Redesigning a minibinder for an IstB-like ATP-binding protein

The target is an IstB-like ATP-binding domain-containing protein from Anaerolineae.

Target sequence: MLELSQCSWIDKALNMIISGATGTGKSFLACAFGTAACRMGYSVHYLHTARFLFTLEHARQDGSYLNFLRSISKSDVLILDDWMRDPIQPSSAQDLLEVFDDRFGNSATIIASQVPISDWHSRFPDPTLADAILDRTVHNAYRLSLLGDSQRKIRGFRSISHT

Starting minibinder: MKKKKFIIFDEEIDKGNKKIFKAAKLFNEEDPGENMSIEELEEEIEKLAEKSPQAADLFEQAKKIYEEFGDEETYRGLLQYMLPYFESEEEQ

This is the structural model for those sequences.
């Protein structure tokens, strides 16, 4: 069971992974966690993953992407919605690794995805990058599986499978 | 300690989440339910759940999260967020 004496999941830099089919309330729950964090005095940024990655590729062309990456890495809570909807381009995988490496152990990230965690590895362009990113996102993450999945029941708190 | 603002990057691109973002942005300006006990929040959410299968499902999820985490502040925040989200639906 997660220990939260005076510290919230945010102070422990615990990542959260919210899984479930489209329309099961993933974005709602992610934003509810984010709003709760704001009430407690934490900074929160919400990003659509596909749009974020598209923006990064364009920012790389004009040289502003390092400042952008630092900005989102400093957020106490980062919400990445619609995670793994599309396969990840190689340059995007590198950028994500830098973000997650900076945040690992320091800041909490909420990841909402309709794609099961077991399918994430294959959506990266390179298995070594996939391993590195998943080690920093799924390791020690609190997993929430929302109702509305066909035959699945809630799988709330579970230890992370190391990949 | 001062409440921080919820920052949404490029929110216009996600038309399917307009209502979710509207509720989150309301909390940047207000704090609906801040003076209510958790019991009072649960009572109000129960009324919403009677009218909305979606509210009922999300309320059940919030309770299961609380049972697993034991984090009262997070649970309170989830319940408070549900208030403006579902109550704004009965508005025109």
């Amino acid at each position: 069971m997660l220990e939260l004496s005076q510290c919230s999941w945010i102070d422990k830099a615990l990542n959260m992974i919210i899984s479930g089919a489209t329309g099961t309330g993933k974005s709602f729950l992610a934003c509810a966690f984010g709003t709760a964090a704001c009430r407690m005095g934490y900074s929160v940024h919400y990003l659509h993953t596909a749009r974020f990655l598209f923006t990064l590729e364009h920012a790389r062309q004009d040289g502003s992407y390092l400042n952008f990456l630092r900005s989102i890495s400093k957020s106490d809570v980062l919400i990445l919605d619609d995670w793994m909807r599309d396969p990840i381009q190689p340059s995007s995988a590198q950028d994500l690794l830098e973000v997650f490496d900076d945040r690992f152990g320091n800041s909490a990230t909420i990841i909402a995805s309709q794609v099961p965690i077991s399918d994430w590895h294959s959506r990266f362009p390179d298995p070594t990058l996939a391993d590195a990113i998943l080690d920093r996102t799924v390791h020690n993450a609190y997993r929430l599986s929302l109702l509305g999945d066909s035959q699945r029941k809630i799988r709330g708190f579970r230890s992370i499978s190391h990949t | 300690m001062k409440k921080k603002k919820f920052i949404i990057f490029d929110e216009e691109i996600d038309k399917g989440n307009k209502k979710i973002f509207k509720a989150a942005k309301l909390f940047n300006e207000e704090d609906p339910g801040e003076n209510m006990s958790i019991e009072e929040l649960e009572e109000e959410i129960e009324k919403l759940a009677e009218k909305s299968p979606q509210a009922a499902d999300l309320f059940e999820q919030a309770k299961k999260i609380y049972e697993e985490f034991g984090d009262e502040e997070t649970y309170r925040g989830l319940l408070q967020y549900m208030l403006p989200y579902f109550e704004s639906e009965e508005e025109q």

All structures and binding outcomes here come from computer models, and none is measured.

The first candidate changes the binder's Lys5 to Arg, Ile13 to Tyr and Tyr85 to Lys. Lys5 grazes the target's Cys38 and Val44, Ile13 rests against its Arg51, and Tyr85 against its Phe28. Predicted binding is weaker, so the starting design remains the reference. Arg5 makes only glancing contact, Tyr13 finds no steady partner, Lys85 still meets Phe28, and the binder shifts position. Any of the three replacements could be responsible.

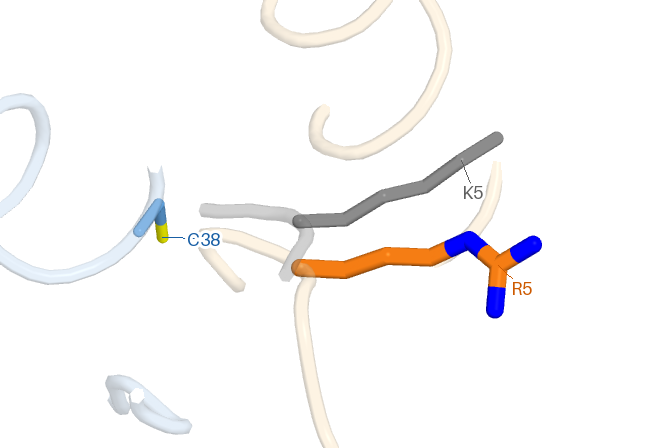
Lys5 to Arg near the target's Cys38, with the old side chain gray, the new one orange and target residues blue. In every panel, a dashed line is a polar contact in that particular model; only those that persist from model to model count as bonds in the text.

Next come Phe6 to Leu and Ile20 to Phe. Phe6, on the binder's strand, fills a largely nonpolar patch that includes the target's Cys31, Cys38, Val44 and Tyr46. Ile20, on the first helix, touches the target's Ser27, Phe28 and Cys31. Predicted binding is essentially unchanged, and neither is kept. Leu6 retains only Cys38 and Val44, while Phe20 trades Phe28 for Tyr46. Both positions stay hydrophobic, which may explain the tolerance.

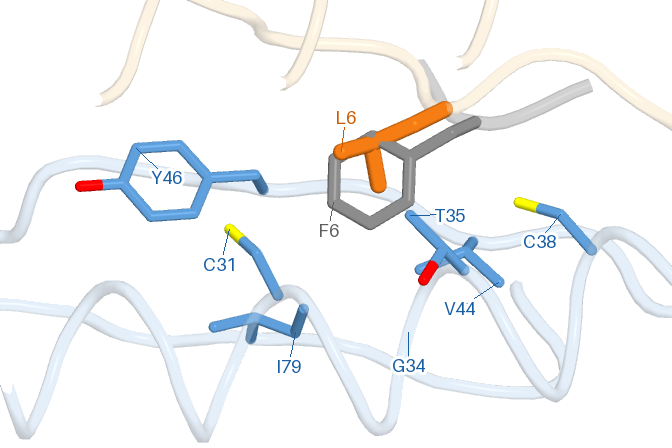
Phe6 to Leu, with target residues including Cys31, Cys38, Val44 and Tyr46.

Another candidate combines Lys4 to Arg, Ile20 to Arg and Glu68 to Lys. Lys4 lies along the target's Gly41 to Ser43 and makes a backbone hydrogen bond with Cys38. Ile20 sits by the target's Phe28, and Glu68 hydrogen-bonds to its Tyr142. The set is expected to reduce affinity and is dropped. Both hydrogen bonds disappear, and Arg20 loses Phe28. A charge in that mostly nonpolar spot may contribute.

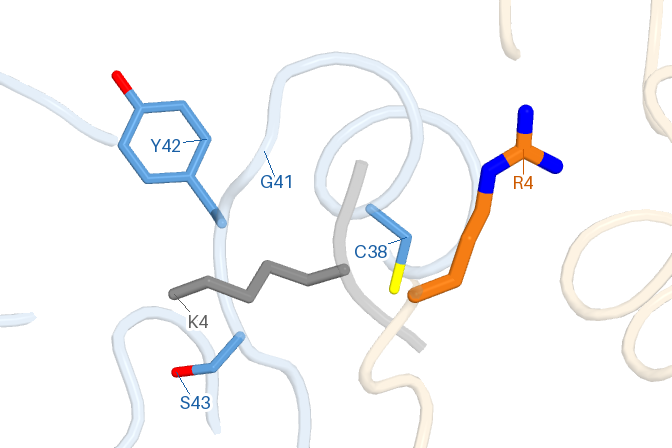
Lys4 to Arg beside the target's Cys38, Gly41, Tyr42 and Ser43.

Ile20 to Met is tried with Asn28 to Leu and Asp57 to Gln. Ile20 contacts the target's Ser27, Phe28 and Cys31, Asn28 has no steady partner, and Asp57 touches the target's Leu147. Predicted binding is improved, making this the reference. Met20 keeps the old contacts and adds Tyr46, Leu28 settles against Thr35, Cys38 and Arg39, and Gln57 stays by Leu147. Extra nonpolar packing from the first helix plausibly helps, though the individual effects cannot be separated.

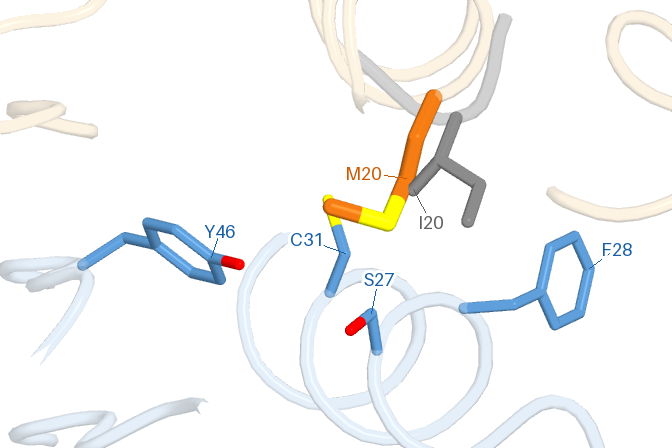
Ile20 to Met among the target's Ser27, Phe28, Cys31 and Tyr46.

On the binder's fourth helix, Met82 to Phe alters a residue lying against the target's Phe28. Predicted binding is stronger, and Phe82 joins the reference. It has the same partner, and elsewhere Gln57 gains a hydrogen bond to the backbone of the target's Thr24. A rigid aromatic ring probably fits against Phe28 better than a flexible methionine does.

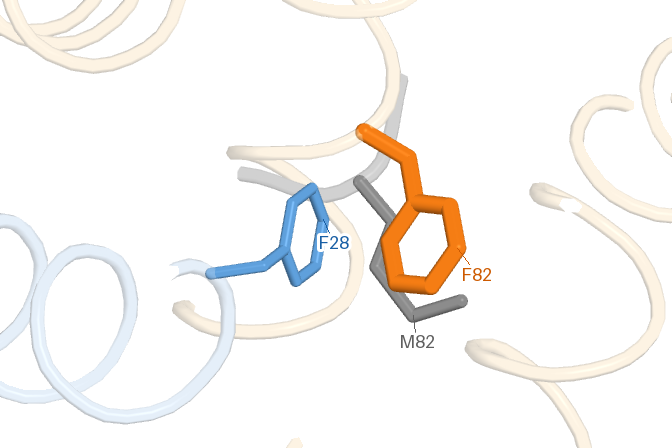
Met82 to Phe next to the target's Phe28.

Phe6 to Glu is paired with Gly77 to Gln. Phe6 covers the nonpolar patch around the target's Val44 and Tyr46, while Gly77 only brushes its Ala36. Predicted binding is much weaker, and the pair is discarded. Glu6 scarcely reaches the patch, Gln77 presses on Ala36, and the binder moves, rearranging its strand's backbone hydrogen bonds. A carboxylate is likely a poor fit where Phe and Leu are accepted, but added bulk at 77 could also displace the binder.

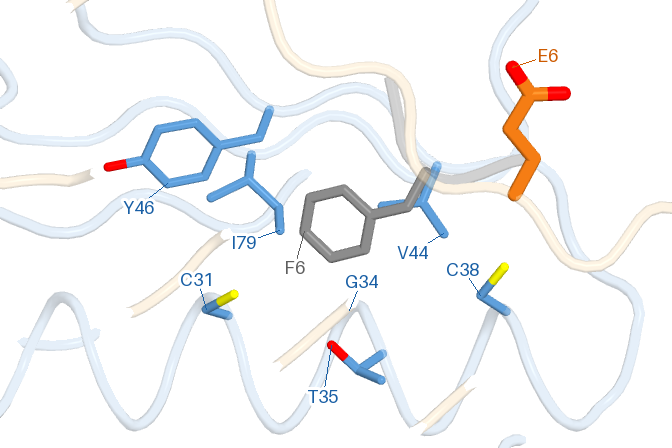
Phe6 to Glu, with target residues including Cys38, Val44 and Tyr46.

The next replacements are Lys5 to Tyr and Glu73 to Met. Lys5 now makes a backbone hydrogen bond with the target's Val44, and Glu73 touches its Met40. These are expected to reduce affinity sharply, so the reference stands. Both interactions survive, and Tyr5 adds Ser43. However, the binder's Phe6 and Ile8 lose Tyr46, and Phe9 loses Thr55. Looser strand packing may be the cost, though its cause is unclear.

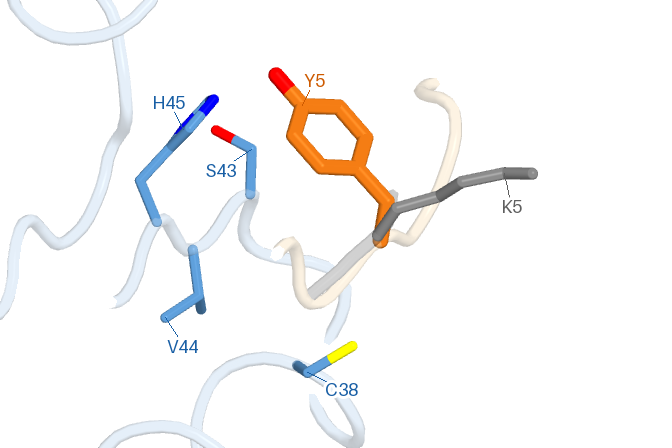
Lys5 to Tyr near the target's Cys38, Ser43, Val44 and His45.

Lys4 to Gly removes a loop side chain from a residue that by now hardly meets the target's Cys38. Predicted binding holds steady, and Lys4 stays. Gly4 forms a backbone hydrogen bond with Cys38, while the binder's Ala24 and Leu28 lose some packing. The lysine side chain appears to contribute little.

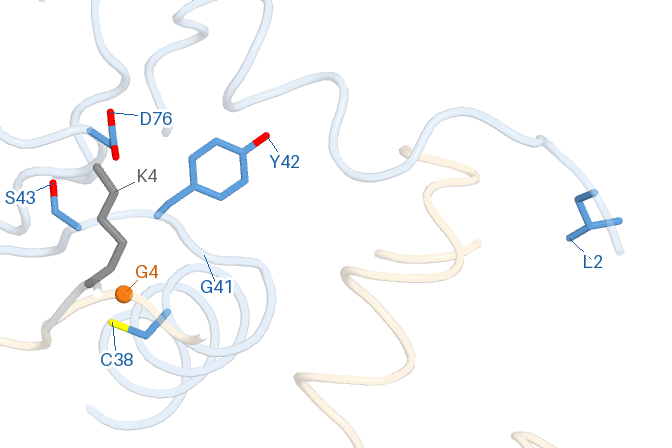
Lys4 to Gly, with target residues including Cys38, Gly41, Tyr42 and Ser43.

Ile45 to Val comes with Phe69 to Leu. Ile45, in the binder's second helix, has no lasting target contact, while Phe69 lies against the target's Met16 and Tyr142. The pair is expected to enhance affinity and becomes the reference. Val45 remains off the interface, and Leu69 keeps only Tyr142. The contacts do not explain the gain. A smaller residue may fit better at 69, or Val45 may act indirectly.

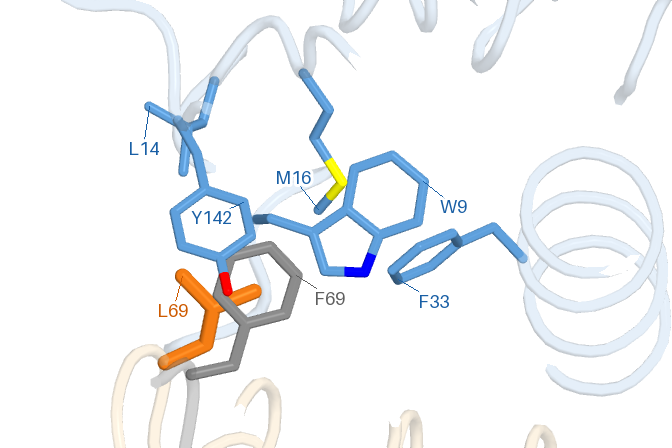
Phe69 to Leu, with target residues including Met16 and Tyr142.

Leu69 to Tyr then places a ring at this position beside the target's Tyr142. Predicted binding is reduced, so Leu69 remains. Tyr69 reaches Leu144 as well as Tyr142, but the binder's Glu68, Leu58 and Gln57 all lose interactions. Together with the Phe69 comparison, this suggests that aromatic bulk here disturbs the seating of the third helix.

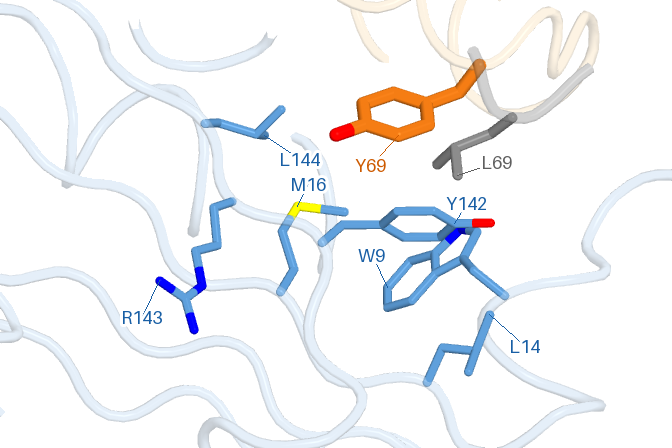
Leu69 to Tyr, with target residues including Met16, Tyr142 and Leu144.

A further candidate carries Gln57 to Ile and Phe82 to Val. In the current reference, Gln57 hydrogen-bonds to the backbone of the target's Leu147, and Phe82 leans on its Phe28. Predicted binding is weaker, and both are set aside. Ile57, whose side chain cannot hydrogen-bond, only skims Thr24, and Val82 has no steady contact. Valine is probably too short to reach Phe28 as Met and Phe do, although either replacement could matter.

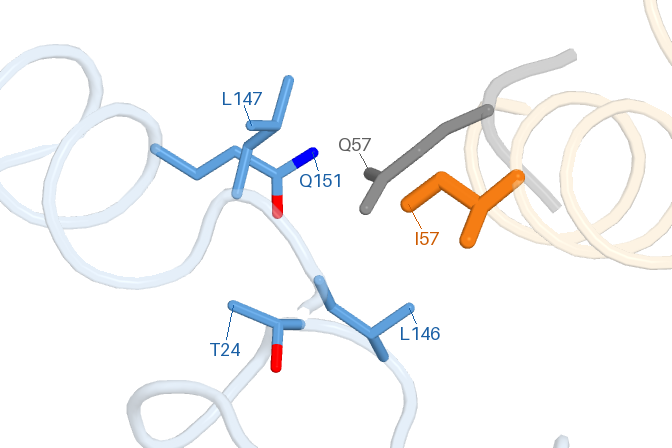
Gln57 to Ile near the target's Thr24, Leu146, Leu147 and Gln151.

Ala24 to Ile enlarges a first-helix residue that touches the target's Thr35. Predicted binding is about the same, and Ala24 is retained. Ile24 contacts Cys31 instead and the binder's Phe27 gains Cys38, but Leu28 loses its hold on the target. The larger side chain seems merely to redistribute the packing.

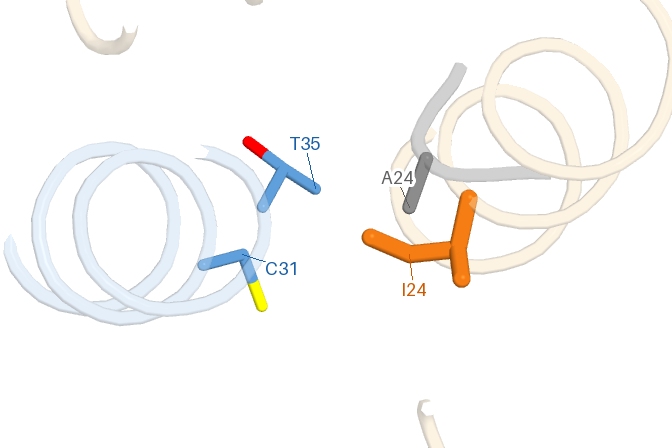
Ala24 to Ile beside the target's Cys31 and Thr35.

Tyr81 to Phe takes the hydroxyl off a fourth-helix ring nestled against the target's Phe28, Cys31, Ala32 and Thr35. Predicted binding is unchanged, so the reference keeps Tyr81. Phe81 has the same partners, suggesting that the ring does the work. Gln57's hydrogen bond to the target's Leu147 also lapses at no evident cost.

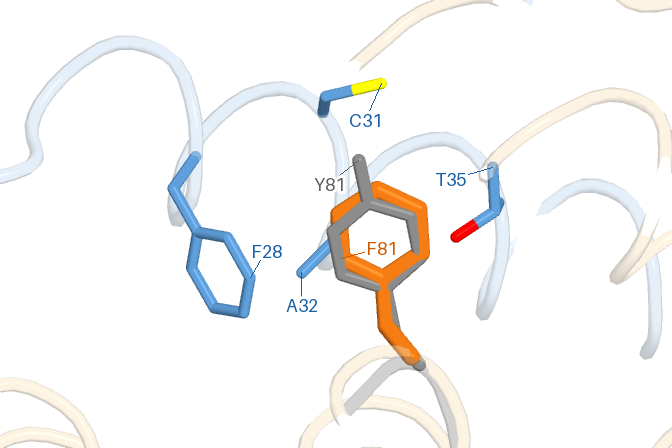
Tyr81 to Phe against the target's Phe28, Cys31, Ala32 and Thr35.

Lys3 to Pro is combined with Phe86 to Tyr. Lys3 has no stable target contact, and Phe86 is another binder ring on the target's Phe28. There is no clear change in predicted binding, and neither is adopted. Pro3 stays clear of the target and Tyr86 still meets Phe28, so either ring appears to serve.

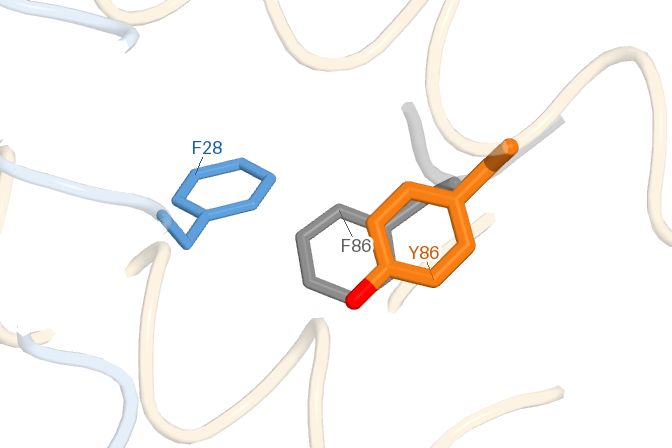
Phe86 to Tyr next to the target's Phe28.

Lys4 to Gly returns on the updated reference, where Lys4 lightly touches the target's Cys38 and Arg39. Predicted binding is again unchanged, and the replacement is left out. Gly4 recovers the backbone hydrogen bond with Cys38, but this apparently brings no net benefit.

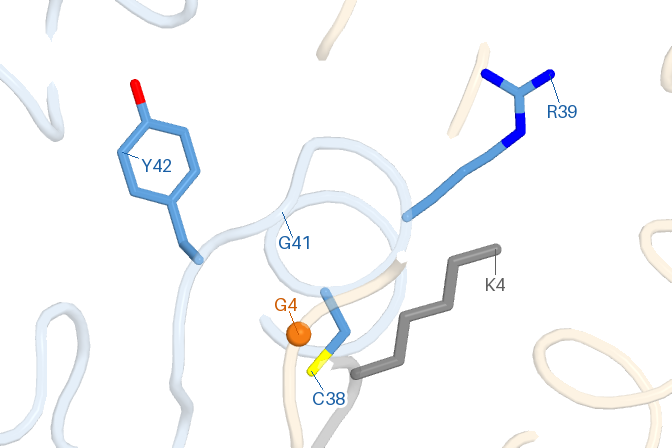
Lys4 to Gly near the target's Cys38, Arg39, Gly41 and Tyr42.

Met1 to Ser changes the binder's N-terminal residue, which makes no steady target contact in the reference. Predicted binding stays level, and Met1 is kept. Ser1 finds no partner either, as is plausible for a loose chain end.

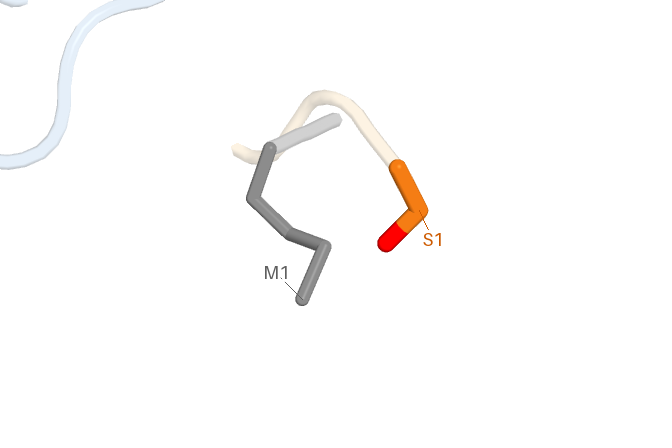
Met1 to Ser, with no target residue close enough to be drawn.

The best design overall is the reference established by Ile45 to Val and Phe69 to Leu, which also carries Ile20 to Met, Asn28 to Leu, Asp57 to Gln and Met82 to Phe. Its predicted binding is much stronger than the starting design's, and its interface is modeled with confidence.

Final minibinder: MKKKKFIIFDEEIDKGNKKMFKAAKLFLEEDPGENMSIEELEEEVEKLAEKSPQAAQLFEQAKKIYEELGDEETYRGLLQYFLPYFESEEEQ

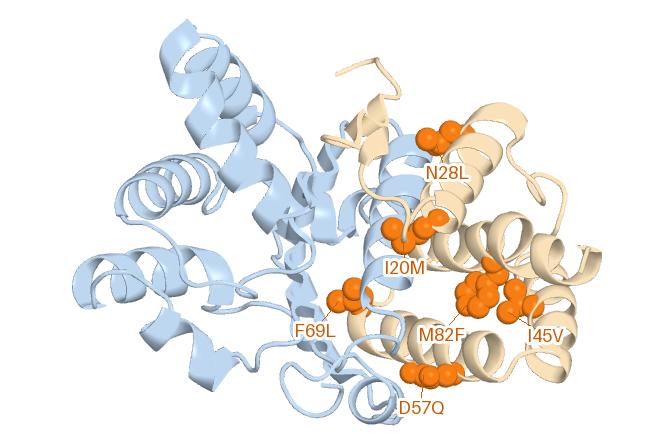
The whole final complex, with the target pale blue, the binder pale orange and side chains that differ from the start as orange spheres.

The predictions favor a binder that pairs a strand with the target's Val44 and Tyr46 and covers the neighboring helix with nonpolar side chains. Along and just beyond that strand, binder positions 6 to 9 are hydrophobic, with Phe or perhaps Leu at 6. Met20 and Leu28 supply packing from the first helix. Binder rings at 81, 82, 85 and 86 gather around the target's Phe28, with Phe82 the best-supported single gain and either Phe or Tyr accepted at 81 and 86. Beside the target's Tyr142, a compact Leu at 69 is preferred. The binder's Asp31 and Thr74 add polar links to the target's Arg39 and Trp9, though neither is varied here.

The clearest thing to avoid is Tyr at binder position 69. The predictions also lean against charges at 6, 20 and 85, a short side chain at 82, and Tyr5 together with Met73, although these warnings come from combined replacements. Changes to the binder's N-terminal tail appear to offer little.